Q: A phenylalanine sits among charged residues on a helical face of this target. What is the protein, and what is the binder?

A: The target is a mobile element protein from Sporomusa, possibly just one domain of it. The binder is a nanobody, numbered sequentially along its chain. Every structure and every change in binding described here is computed, not measured.

Q: So these are the starting sequences.

Target: MGRYTKTLYKLTKANQMTALYGEFILKARSSCERDYYFRLQANWLRKAEALEARLRGLSRKGRRRDA

Nanobody: QVQLQESGGGLVQPGGSLRLSCAASGLTGSVLYMSWYRQAPGKERELVATTFGSGGPTQYADSVKGRFTISRDNAKNTVSLQMNSLKPEDTAVYYCNLIEDVNGDLRWYWGQGTQVTVSS

Folding the sequences together gives this model.
């Protein structure tokens, strides 16, 4: 599995975790519980941002030029 | 010190619209989340809508989906809540909430609230 495909897989998982904790934030029964889920979701969102940046870099490096 | 100032509340008839706004000042870190909560008389404060970062996902309570839209102006550190098709059940004090990230330390701030009354 190439680096681009591995990175895309990791991004897909990060987006799934982001969505999961989003549901928990909305269903939280206390401020303490909601705070906990906000912290977890923020970590996954930051990971997703880093992975998206990595994918942009890998796309530029792998692009072929016909000149 | 982060301070939040809400505006845009008022009295409106059922089916009407209002736009709430919240401006943040005094930030020393990055804004991680901006959210709207509401509290009706005799009820607990509930999350209405939240948005992450400068272009991240938005999330809504089921009771407001399709009627309310949260949006953010990152240049002004301002969050807005467009409230359409208002119902008497939406009557509450609406509070702006901000989560600031200060070098990994997450800090929560609250506005003073703005009253929204939906009544004929």
């Amino acid at each position: 599995m190439g680096r681009y495909t591995k990175t895309l897989y990791k991004l897909t998982k990060a987006n799934q975790m982001t969505a999961l904790y989003g549901e928990f934030i909305l269903k939280a029964r206390s401020s303490c519980e909601r705070d906990y889920y906000f912290r977890l979701q923020a970590n996954w969102l930051r990971k997703a941002e880093a992975l998206e940046a990595r994918l942009r870099g890998l796309s530029r490096k792998g692009r072929r030029r016909d000149a | 010190q982060v301070q939040l100032q809400e505006s845009g509340g008022g009295l409106v008839q059922p089916g009407g619209s209002l736009r709430l706004s919240c401006a943040a000042s005094g930030l020393t870190g990055s804004v991680l989340y901006m959210s709207w909560y509401r509290q009706a008389p005799g009820k607990e404060r509930e999350l209405v809508a939240t948005t992450f970062g400068s272009g991240g996902p938005t999330q809504y309570a089921d009771s407001v989906k399709g009627r309310f839209t949260i949006s953010r102006d990152n240049a002004k550190n301002t969050v807005s809540l467009q409230m359409n098709s208002l119902k008497p059940e939406d009557t509450a004090v609406y509070y702006c909430n901000l989560i600031e990230d200060v070098n990994g330390d997450l800090r929560w701030y609250w506005g003073q609230g703005t009253q929204v009354t939906v009544s004929s």

The first trial is D101R. In the binder's CDR3, D101 forms a salt bridge with the target's R46. Does the variant bind more tightly?

A: No, predicted binding is far weaker, and no reliable pose emerges. The swap probably turns an attraction into a repulsion between two arginines.

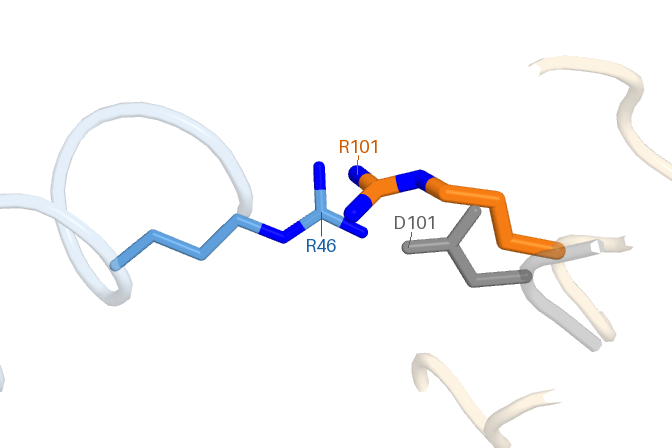
D101R near the target's R46, overlaid on the earlier pose, with the old side chain gray, the new one orange and target residues blue. Dashes in these pictures mark polar contacts in a single prediction; the text goes by what most predictions agree on, which may be fewer bonds.

Q: W108, also in CDR3, rests against the target's D35 and R39. Would W108G lose grip?

A: Yes, the modelled grip loosens greatly, leaving the pose uncertain. Glycine has nothing to replace the broad indole ring, a good partner for an arginine side chain.

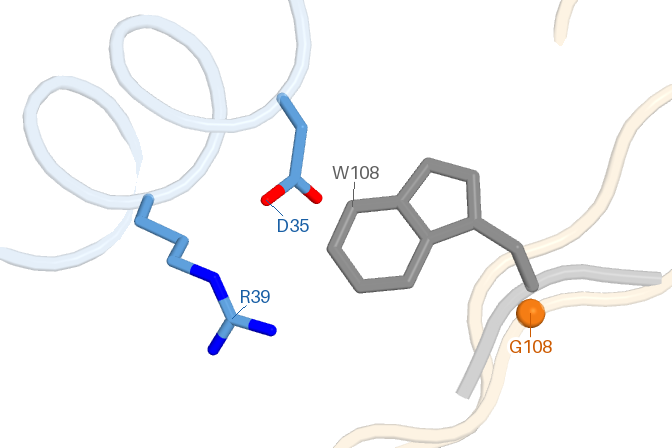
W108G overlaid on the earlier pose, beside the target's D35 and R39.

Q: The binder's L106 lies against that same R39. What happens to binding with L106P?

A: Predicted binding drops sharply, with no dependable placement. Proline may both give up leucine's reach toward R39 and constrain the CDR3 backbone.

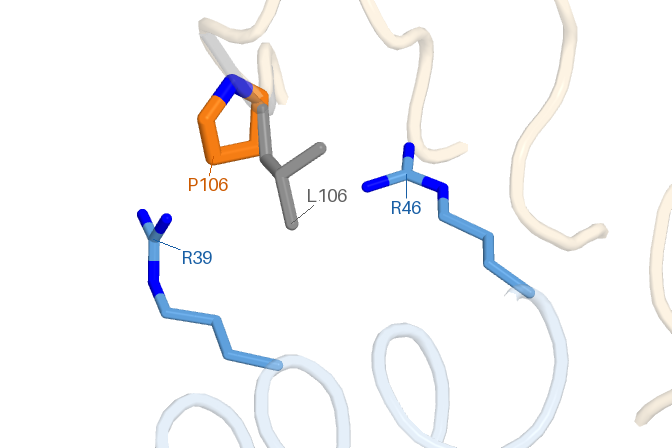
L106P overlaid on the earlier pose, with the target's R39 and R46.

Q: In CDR1, Y33 contacts the target's F38 and L45 and hydrogen-bonds to Q41 and the backbone of A42. In CDR2, T50 grazes F38, while Q59 meets G22 and L26. With Y33N+T50M+Q59H, do we lose affinity?

A: Yes, computed affinity falls, and the pose is unresolved. Losing the tyrosine's many contacts is a plausible cause, but the three swaps cannot be separated here.

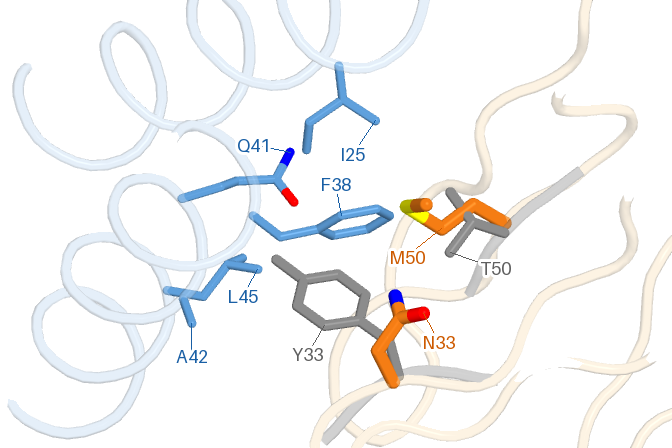
Y33N and T50M overlaid on the earlier pose, near the target's F38, Q41, A42 and L45.

Q: F52 in CDR2 sits on the target's A42 and L45. Does F52V bind more tightly than the best design so far?

A: No, it is predicted to bind more weakly, without a trustworthy pose. Valine is still hydrophobic, but likely too short to cover this patch.

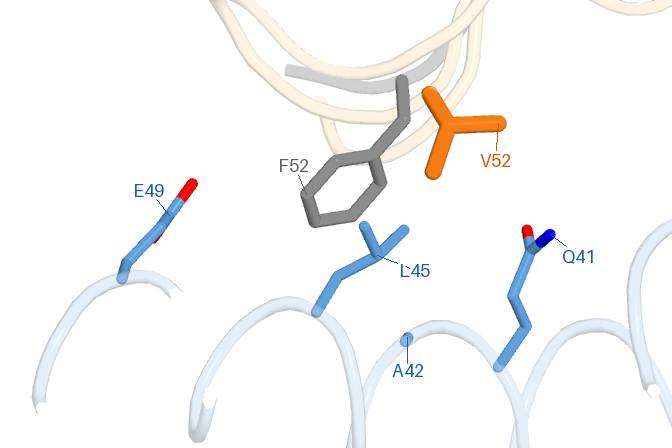
F52V overlaid on the earlier pose, facing the target's A42 and L45.

Q: In CDR1, L32 touches the target's A42 and S35 only brushes F38, while F52 covers A42 and L45. Would L32R+S35T+F52Y loosen the grip?

A: Yes, the predicted grip is much looser, and no pose is convincing. A charge and a hydroxyl may suit this nonpolar patch poorly, though no single swap can be blamed.

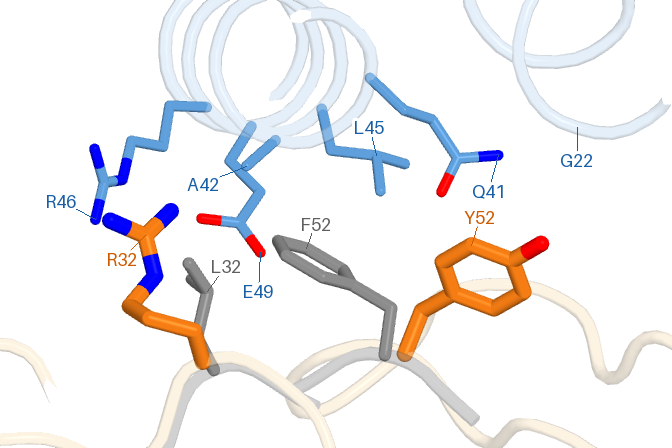
F52Y and L32R overlaid on the earlier pose, with the target's A42, L45 and R46.

Q: What does Y33T alone do to binding, given that the tyrosine reaches the target's F38, Q41, A42 and L45?

A: Binding is expected to decrease greatly, and the binder finds no settled position. Threonine keeps a hydroxyl, but presumably cannot carry it as far or replace the ring against F38.

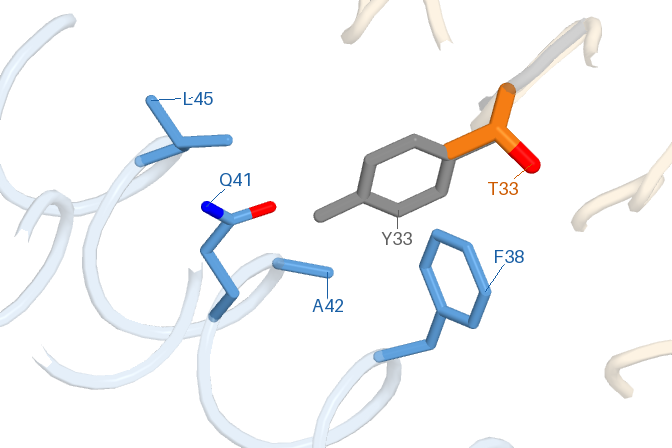
Y33T overlaid on the earlier pose, among the target's F38, Q41, A42 and L45.

Q: The binder's Q59 lies over the target's G22 and L26. Does Q59S cost affinity?

A: Yes, predicted affinity falls steeply, with the pose in doubt. Glycine leaves a hollow on a helix, and glutamine may reach into it where serine cannot.

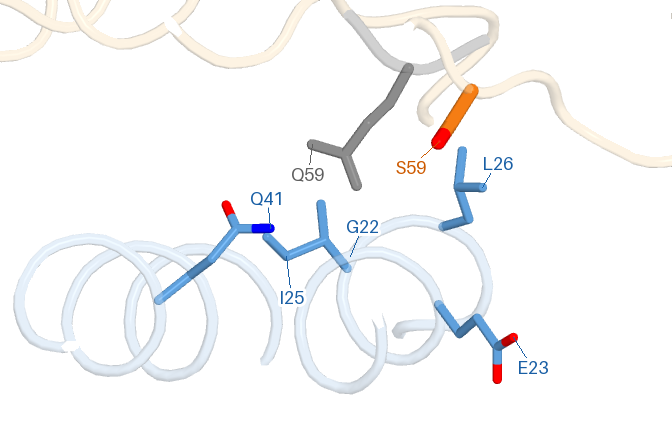
Q59S beside the target's G22, L26 and Q41.

Q: Y33Q puts a longer polar side chain in place of the ring that contacts the target's F38 and L45 and bonds to Q41 and A42. Is binding tighter?

A: No, modelled binding is weaker, and no pose can be trusted. Glutamine can hydrogen-bond, so this position seems to need the aromatic shape as well.

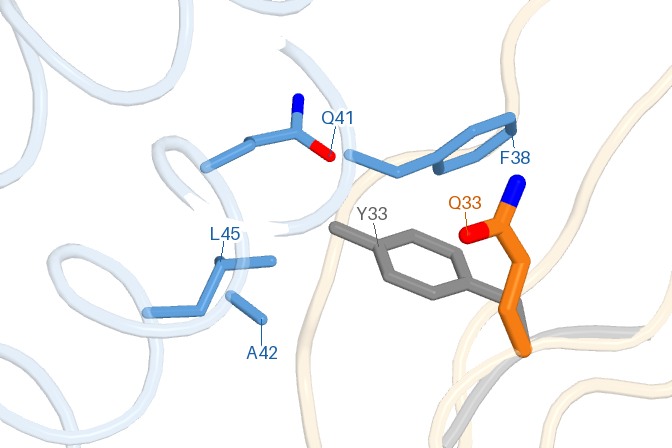
Y33Q overlaid on the earlier pose, near the target's F38, Q41, A42 and L45.

Q: L106I replaces the leucine against the target's R39 with its isomer. Would the binder lose grip?

A: Yes, its computed grip loosens greatly, with no clear pose. Branching closer to the backbone might disturb the fit, but one contact hardly explains so large an effect.

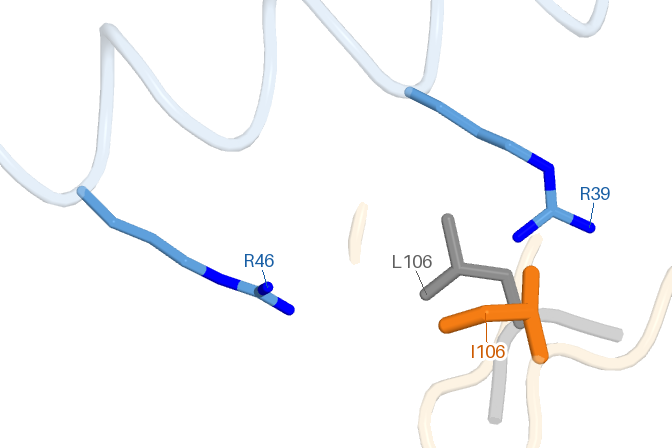
L106I overlaid on the earlier pose, next to the target's R39 and R46.

Q: P57 in CDR2 leans on the target's L45. What happens to binding with P57L?

A: Predicted binding increases, and this becomes the best design so far. The leucine makes no lasting contact, at most grazing L45, so contacts do not explain the gain. Removing proline may let the loop settle differently.

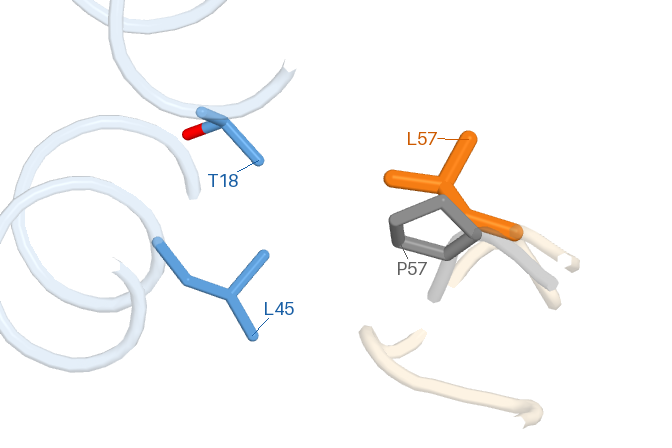
P57L with the target's T18 and L45.

Q: With L57 carried forward, the next trial is G55R, at a CDR2 glycine that has no persistent target contact. Do we lose affinity?

A: No, the prediction is that we gain it, so the swap stays. R55 lies against the target's E52 and forms a salt bridge with it, which likely helps. Elsewhere, the binder's L32 now meets L45, S54 hydrogen-bonds to E49, and W108 hydrogen-bonds to D35.

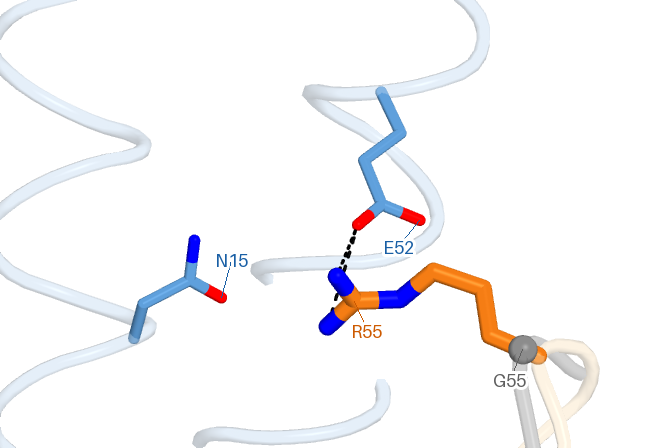
G55R with the target's N15 and E52.

Q: In this design, L32 contacts the target's A42 and L45, Y33 contacts F38 and bonds to Q41 and A42, and L106 contacts R39. Does L32Y+Y33M+L106F bind more tightly than the best design so far?

A: No, predicted binding is far weaker, with no credible pose. The larger rings may crowd the interface, and methionine lacks tyrosine's hydroxyl, but their shares of the loss are unknown.

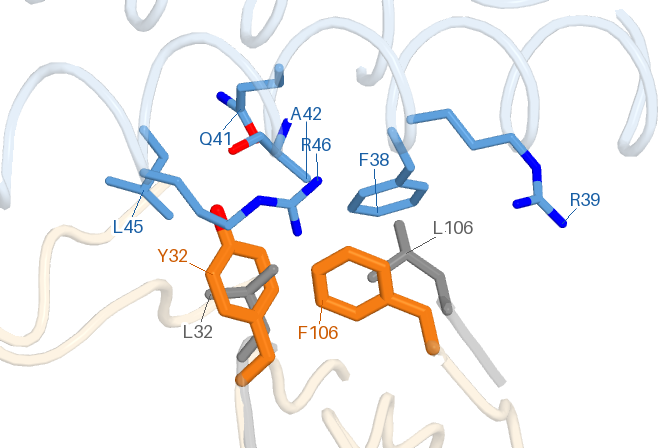
L32Y and L106F overlaid on the earlier pose, near the target's R39, A42 and L45.

Q: S30 in CDR1 and G56 in CDR2 make no regular target contact, and L57 just skims the target's L45. Would S30R+G56S+L57R lose grip?

A: No, the modelled grip tightens, and all three swaps carry forward. R30 forms a salt bridge with the target's E49. R57 forms one with E52, hydrogen-bonds to N15 and lies along L45, while S56 makes no stable contact. Matching the acidic end of this helix probably helps, though no swap is tested alone.

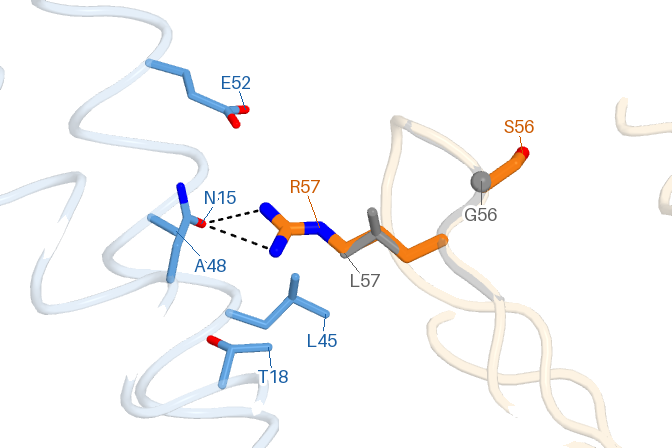
L57R and G56S with the target's N15, L45 and E52.

Q: Now F52 rests on the target's Q41 and L45, R57 engages N15, L45 and E52, and L106 remains on R39. What does F52L+R57K+L106Q do to binding?

A: Predicted binding decreases greatly, and the pose is unreliable. Lysine keeps the charge but may not bridge N15 and E52 as arginine does. The lost ring at 52 or the polar residue at 106 could equally be responsible.

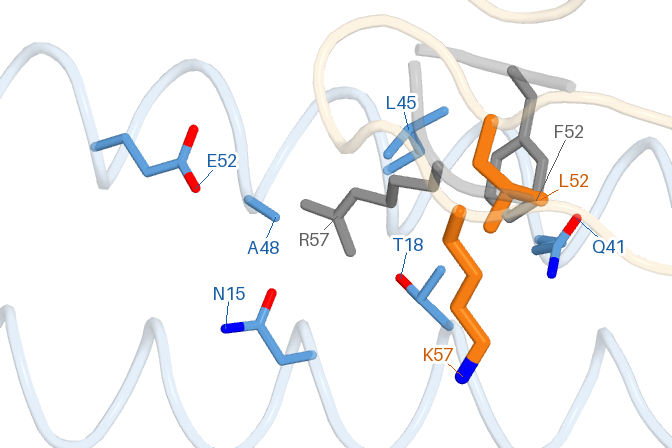
R57K and F52L near the target's N15, Q41, L45 and E52.

Q: L106 still contacts the target's R39 in the design carrying R30, R55, S56 and R57. If we make L106I here, do we lose affinity?

A: Yes, computed affinity again falls steeply, with no secure pose. The added salt bridges do not rescue this swap, which suggests that leucine's particular shape matters.

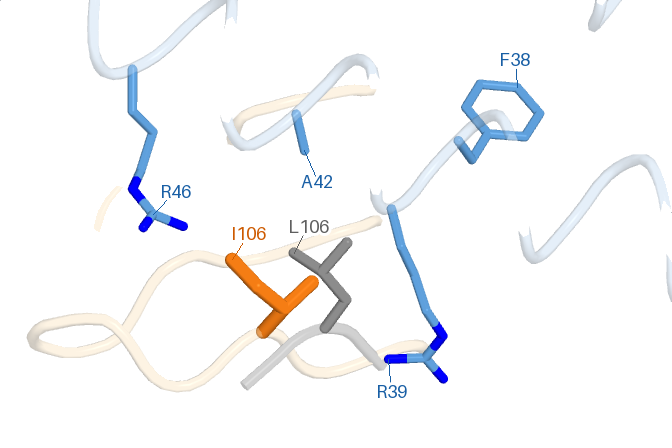
L106I with the target's F38, R39, A42 and R46.

Q: Which design is best overall?

A: The one carrying S30R+G55R+G56S+P57R relative to the start. It is predicted to bind far better than the starting design, and its modelled interface is confident.

Final design: QVQLQESGGGLVQPGGSLRLSCAASGLTGRVLYMSWYRQAPGKERELVATTFGSRSRTQYADSVKGRFTISRDNAKNTVSLQMNSLKPEDTAVYYCNLIEDVNGDLRWYWGQGTQVTVSS

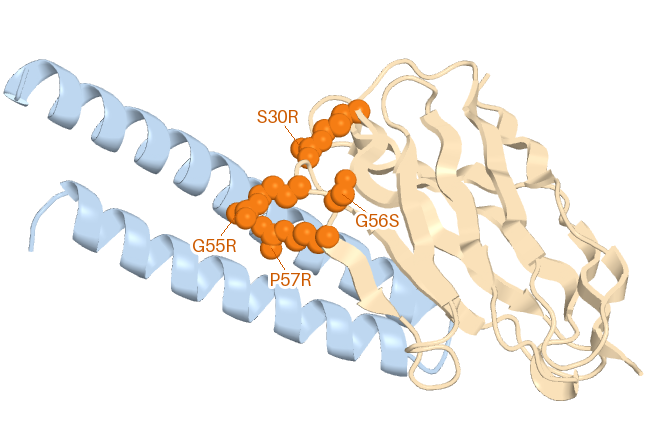
The whole final complex, with the target pale blue, the binder pale orange and the side chains that differ from the start as orange spheres.

Q: What does this target want from a binder?

A: The predictions favor an aromatic center over the target's F38, Q41, A42 and L45. The binder's Y33 supplies a ring and hydrogen bonds, F52 supplies another ring, and L32 and I99 add nonpolar contact. They also favor W108 and L106 against the target's R39, and the long polar Q59 over G22, where it also bonds to Q41. The framework's Y37 and L47 meet the target's R34 and L26, though neither is varied.

Around that center, the predictions favor complementary charges: aspartate at binder position 101 for the target's R46, and arginines at 30, 55 and 57 for E49 and E52. They disfavor a positive charge facing R46, smaller side chains at 33, 52, 59 or 108, and even a close relative of leucine at 106. The predicted gains come from binder positions at the rim that begin with little or no contact, while the center stays intact.